# Fitting a nanobody to a winged helix-turn-helix protein

The surface this nanobody covers is mostly helical, mixing charged side chains with a tyrosine and small hydrophobic residues. It belongs to a winged helix-turn-helix domain-containing protein from Pseudomonadota.

Target: MTARLRYQVRIMLDDKIALGPGKASLLEAIGRHGSISAAAREMGMSYTRAWALVDAMNRCFRQPLVLTVTGGKRGGGAEVSEAGYEVLRQYRAMEAAADGALEGLFDAMRPSLRDRPDLPEESSR

Starting nanobody: DVQLQASGGGSVQAGGSLRLSCVASQNISRFVVLGWYRQVPGSQRERVALIMRDYIVYAGSVEGRFTISRDNAKNSIYLQMNNLKPEDSAVYYCRASRSGDYWGQGTQVTVSS

All structures and binding effects here are predictions from modelled interfaces, not measurements. Numbering runs sequentially along each chain, without an antibody scheme. Residues belong to the nanobody unless marked as the target's. Each mutant is compared with the parent sequence, the best design so far.

## The CDR2 and CDR3 loops

Val57 rests on target Tyr85, and Ser99 on target Ala97. What do V57N and S99D do?

Result: The pair is expected to enhance affinity and becomes the parent sequence. Asn57 keeps the packing and adds a hydrogen bond to target Tyr85, Asp99 only grazes target Ala97, and Arg30 gains a salt bridge to target Glu103. The new polar contacts may explain the gain.

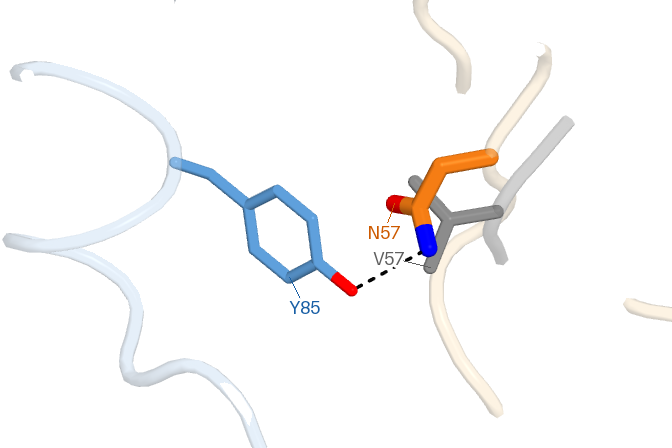
V57N beside target Tyr85, with the old side chain gray, the new one orange and the target's residues blue. In every panel, a dashed line is a polar contact in that particular model; the text counts only contacts that most of the models share.

Tyr55 lies against target Glu28, Arg32 and Tyr85, hydrogen-bonding to the last, while Arg98 skims target Ala93, Ala96 and Ala97. What follows from Y55G with R98G?

Result: Affinity is expected to fall sharply. No reliable binding pose emerges, perhaps because glycines remove contact surface and loosen both loops.

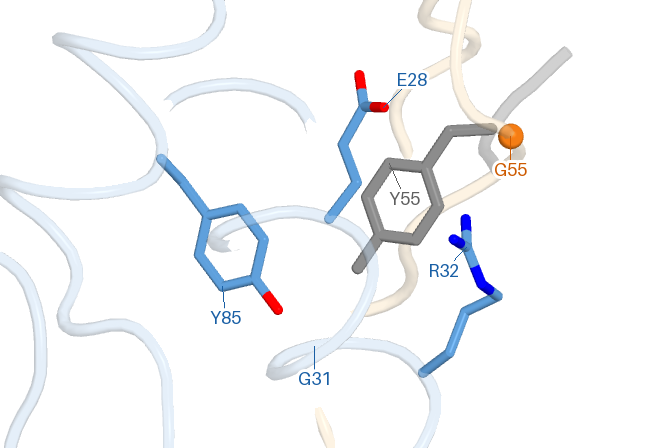
Y55G, overlaid on the parent's pose, with target Glu28, Gly31, Arg32 and Tyr85.

Arg95 forms a salt bridge with target Glu86 but sits near the like charge of target Arg89. How does R95Y fare alongside Y55W, at the tyrosine just described?

Result: This mutant is expected to enhance affinity and is carried forward. Trp55 covers target Glu28, Gly31, Arg32 and Tyr85, while Tyr95 and Tyr37 hydrogen-bond to target Arg89. A broader ring and less repulsion could both contribute.

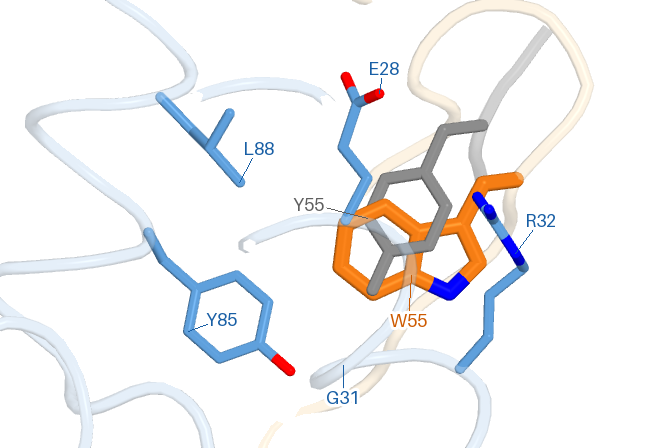
Y55W among target Glu28, Gly31, Arg32, Tyr85 and Leu88.

Trp55 now spans those four target residues, and Ser97 brushes target Ala93. What about W55V with S97G?

Result: A large reduction in affinity is expected, and the model cannot place the nanobody with confidence. Valine probably covers too little of the ring's patch.

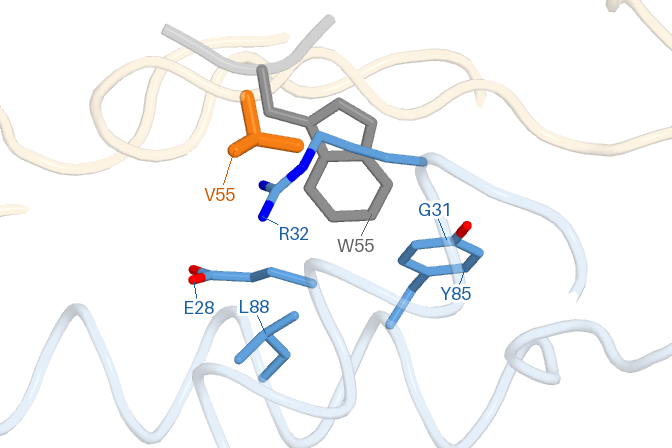
W55V with target Glu28, Gly31, Arg32, Tyr85 and Leu88.

## Around target Tyr85 and Arg89

Val33 just reaches target Arg89, and Asn57 leans on target Tyr85. What happens with V33Y and N57Y?

Result: The substitutions are expected to reduce affinity greatly. The pose is uncertain, and either ring might crowd the interface.

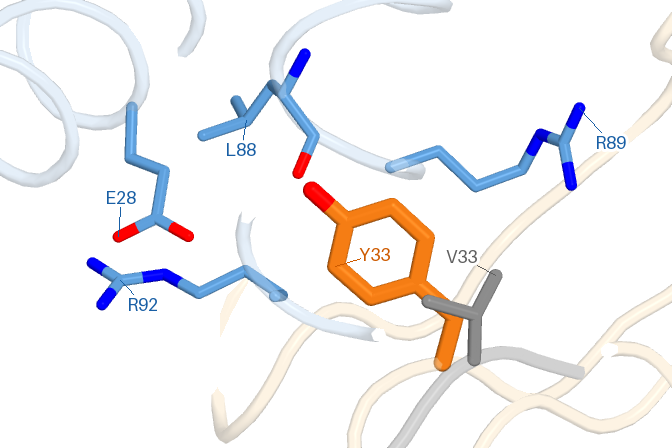
V33Y near target Glu28, Leu88, Arg89 and Arg92.

Trp55 and Asn57 both touch target Tyr85. How do W55Y and N57V, restoring the starting residues, compare?

Result: They are expected to reduce affinity. Tyr55 reaches the same four target residues and adds a hydrogen bond to target Tyr85, on which Val57 also packs. The contacts do not explain the loss.

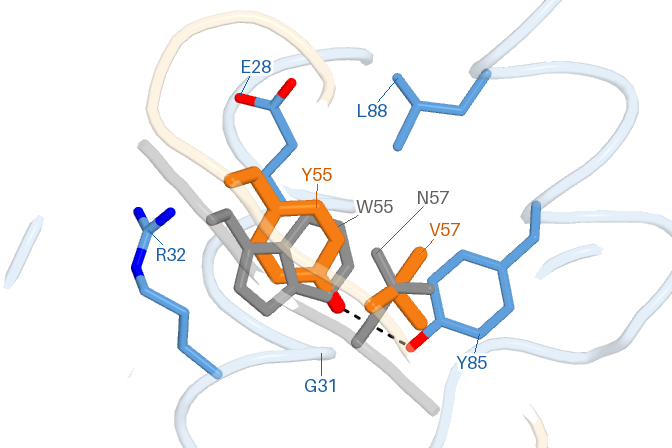
W55Y and N57V with target Glu28, Gly31, Arg32, Tyr85 and Leu88.

Asp101 makes a salt bridge with target Arg89, which Val33 grazes. What comes of V33T and D101H?

Result: Expected affinity drops steeply, with no dependable pose. Histidine lacks the negative charge that pairs with arginine, a plausible cause.

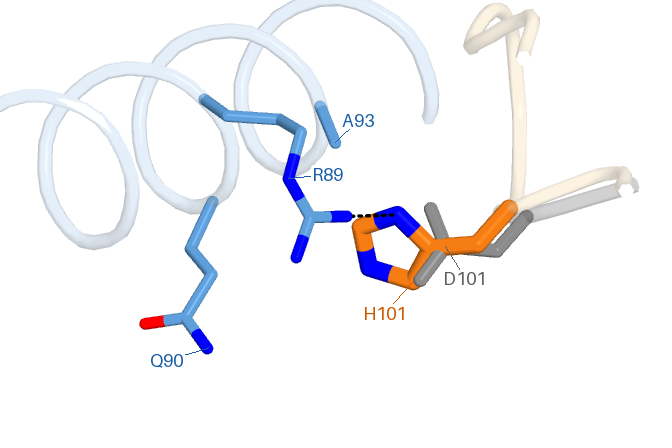
D101H near target Arg89, Gln90 and Ala93.

What if N57Y and D101A change the residues facing target Tyr85 and Arg89, respectively?

Result: This pair is also expected to reduce affinity greatly, and its placement is unresolved. Alanine cannot form the salt bridge, but Tyr57 has already appeared in a poor mutant, so either could be responsible.

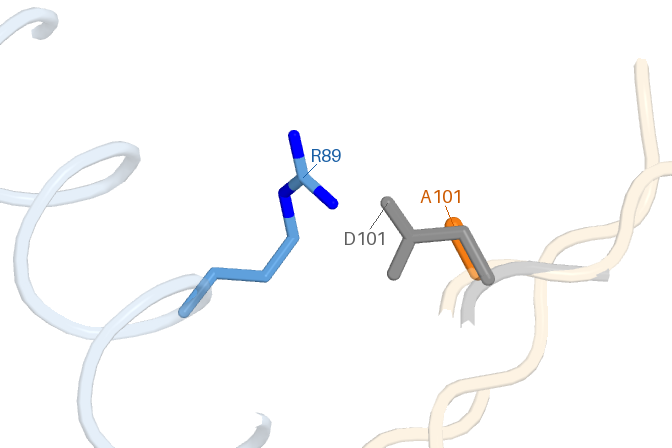
D101A, overlaid on the parent's pose, beside target Arg89.

## Along the helix from target Leu88 to Ala97

Val33 and Arg98 make only glancing contacts, with target Arg89 and the target's alanine patch respectively. What is the effect of V33W and R98I?

Result: A severe loss of affinity is expected, without a trustworthy pose. Light contact need not mean there is room for tryptophan.

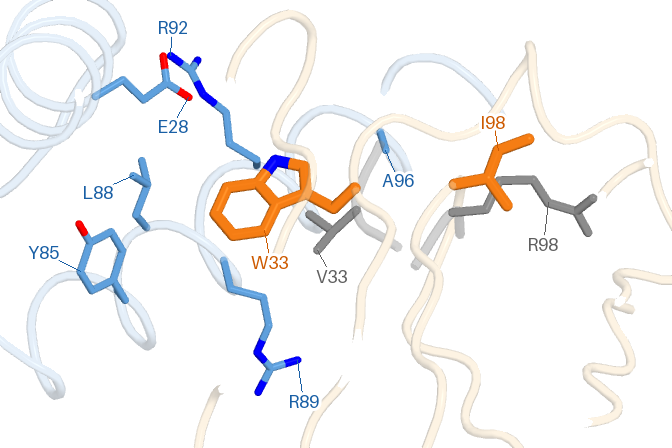
V33W and R98I with target Glu28, Tyr85, Leu88, Arg89, Arg92 and Ala96.

Met52 nestles against target Leu88 and Arg89, while Arg98 skims the alanines. How do M52F and R98Y perform?

Result: They are expected to reduce affinity substantially. The model settles on no pose, possibly because a rigid ring cannot follow the surface as methionine does.

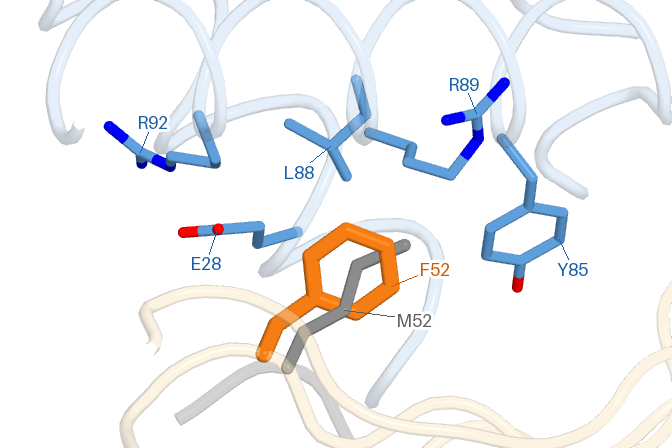
M52F among target Glu28, Tyr85, Leu88, Arg89 and Arg92.

Trp55 covers its patch beside target Tyr85, and Arg98 borders target Ala97. What do W55N and R98W bring?

Result: Here too, a large reduction in affinity is expected. Asn55 hydrogen-bonds to target Glu28 and Arg32 but leaves target Gly31 and Tyr85, while Trp98 makes a backbone hydrogen bond with target Ala97. These bonds apparently cannot replace broad aromatic packing.

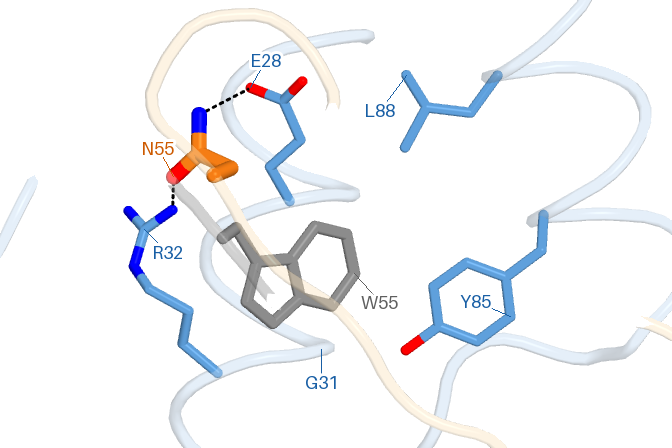
W55N with target Glu28, Gly31, Arg32, Tyr85 and Leu88.

Asn57 sits on target Tyr85, and Ser97 lightly touches target Ala93. What happens when N57E and S97D make both acidic?

Result: Affinity is expected to be far lower, and no convincing pose appears. Partly burying unpaired charges may be costly.

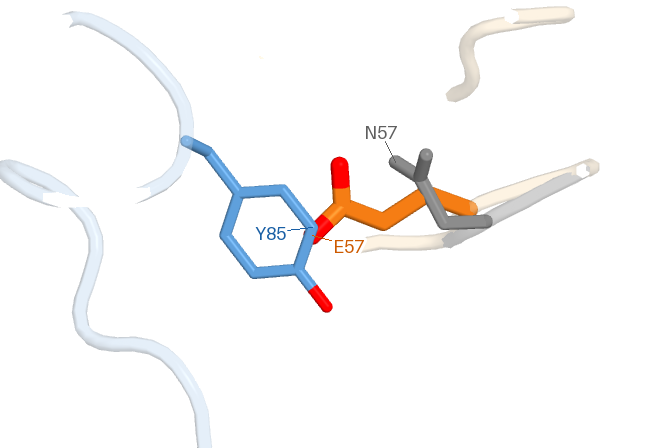
N57E, overlaid on the parent's pose, beside target Tyr85.

Val33 and Met52 both meet target Arg89, and Met52 also meets target Leu88. Where do V33P and M52T lead?

Result: The mutant is expected to reduce affinity markedly, leaving the binding mode unclear. Proline may distort the backbone, and threonine has less reach than methionine.

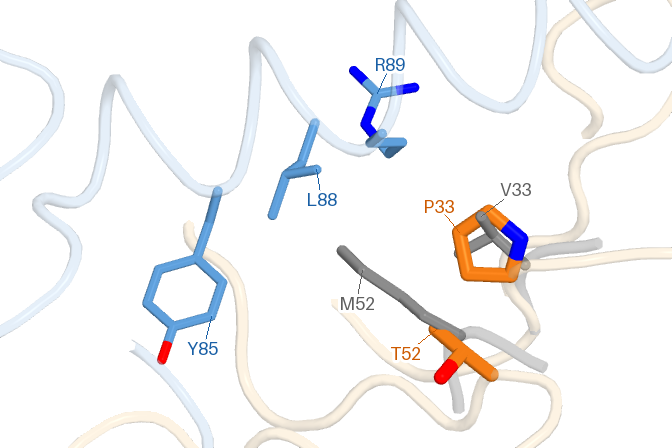
M52T and V33P, overlaid on the parent's pose, with target Tyr85, Leu88 and Arg89.

## The loops near target Glu28 and Arg92

Val32 contacts target Arg92 and Ala96, and Tyr95 hydrogen-bonds to target Arg89. What do V32Y and Y95V do?

Result: They are expected to enhance affinity greatly, giving a new parent sequence. Tyr32 packs against target Glu28 and Arg92 and hydrogen-bonds to the glutamate, while Val95 makes no lasting contact. Trp55 also reaches target Val80. Tyrosine suits the two charged neighbors, though the smaller residue at 95 may also let the loops settle.

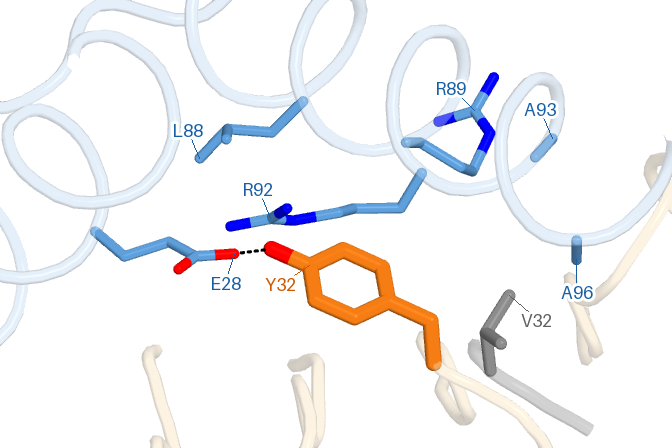
V32Y among target Glu28, Leu88, Arg89, Arg92, Ala93 and Ala96.

Tyr32 bonds to target Glu28, and Asp99 now rests on target Ala96 and Ala97. How do Y32F and D99N fare?

Result: A steep fall in affinity is expected, with no well-defined pose. Phenylalanine lacks the hydroxyl that bonds to the glutamate, a likely factor, though Asn99 could contribute.

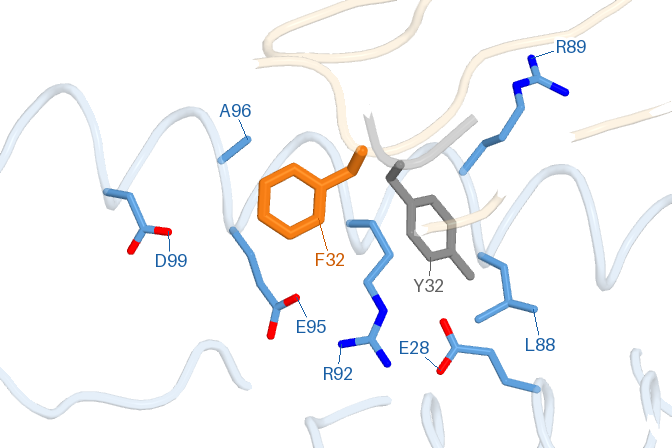
Y32F with target Glu28, Leu88, Arg89, Arg92, Glu95, Ala96 and Asp99.

Leu50 grazes target Tyr85, while Asp99 lies on the two alanines. What about L50F with D99S?

Result: Affinity is expected to stay about the same, so the parent sequence is kept. Phe50 packs on target Tyr85 and Ser99 retains both alanine contacts, but Trp55 loses target Val80. The charge at 99 seems dispensable here.

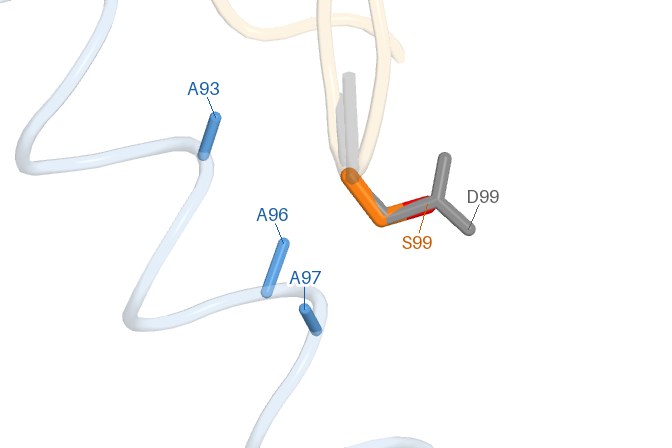
D99S beside target Ala93, Ala96 and Ala97.

Arg53 forms a salt bridge with target Glu28 close to the like-charged target Arg92, and Asn57 touches target Tyr85. What results from R53N and N57L?

Result: The pair is expected to reduce affinity heavily, and the pose is indeterminate. Losing the salt bridge may outweigh any relief of repulsion, or leucine may fit poorly.

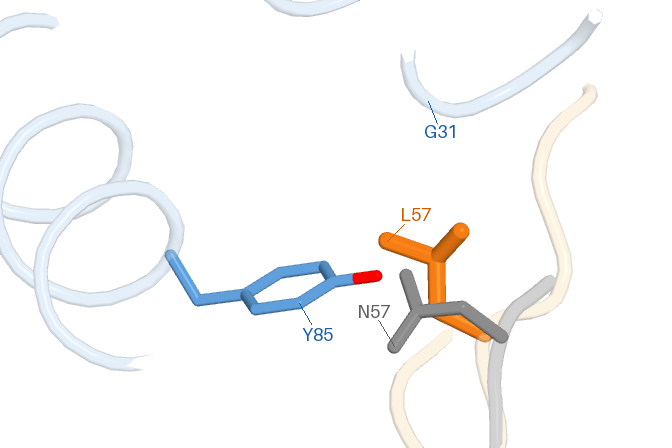
N57L, overlaid on the parent's pose, with target Gly31 and Tyr85.

## The whole interface

The best design carries V32Y, Y55W, V57N, R95V and S99D. It has a confidently modelled interface and is expected to enhance affinity greatly over the start.

Final nanobody: DVQLQASGGGSVQAGGSLRLSCVASQNISRFYVLGWYRQVPGSQRERVALIMRDWINYAGSVEGRFTISRDNAKNSIYLQMNNLKPEDSAVYYCVASRDGDYWGQGTQVTVSS

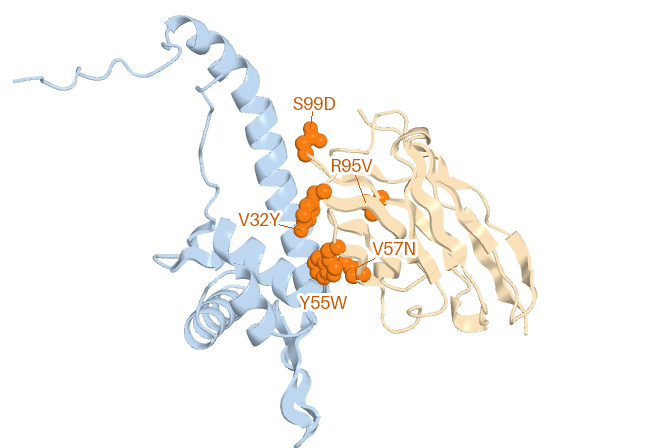
The final complex, with the target pale blue, the nanobody pale orange and side chains that differ from the start as orange spheres.

Because substitutions came in pairs, preferences at single positions are inferences. The predictions favor two aromatic anchors: tyrosine at 32, meeting target Glu28 and Arg92, and a large ring at 55, preferably tryptophan, beside target Gly31, Arg32 and Tyr85. Flexible Met52 against target Leu88 and compact Asn57 against target Tyr85 support them.

They also favor keeping the salt bridges from Arg47, Arg53 and Asp101 to target Glu82, Glu28 and Arg89, respectively, and the hydrogen bonds from Tyr37 to target Glu86 and Arg89. Valine serves at 95, and aspartate or serine at 99.

The changes to avoid are smaller non-aromatic residues at 55, phenylalanine at 32, and residues larger than asparagine or valine at 57. Val33, Ser97 and Arg98 are best left alone, since every mutant that alters one is predicted to bind far more weakly.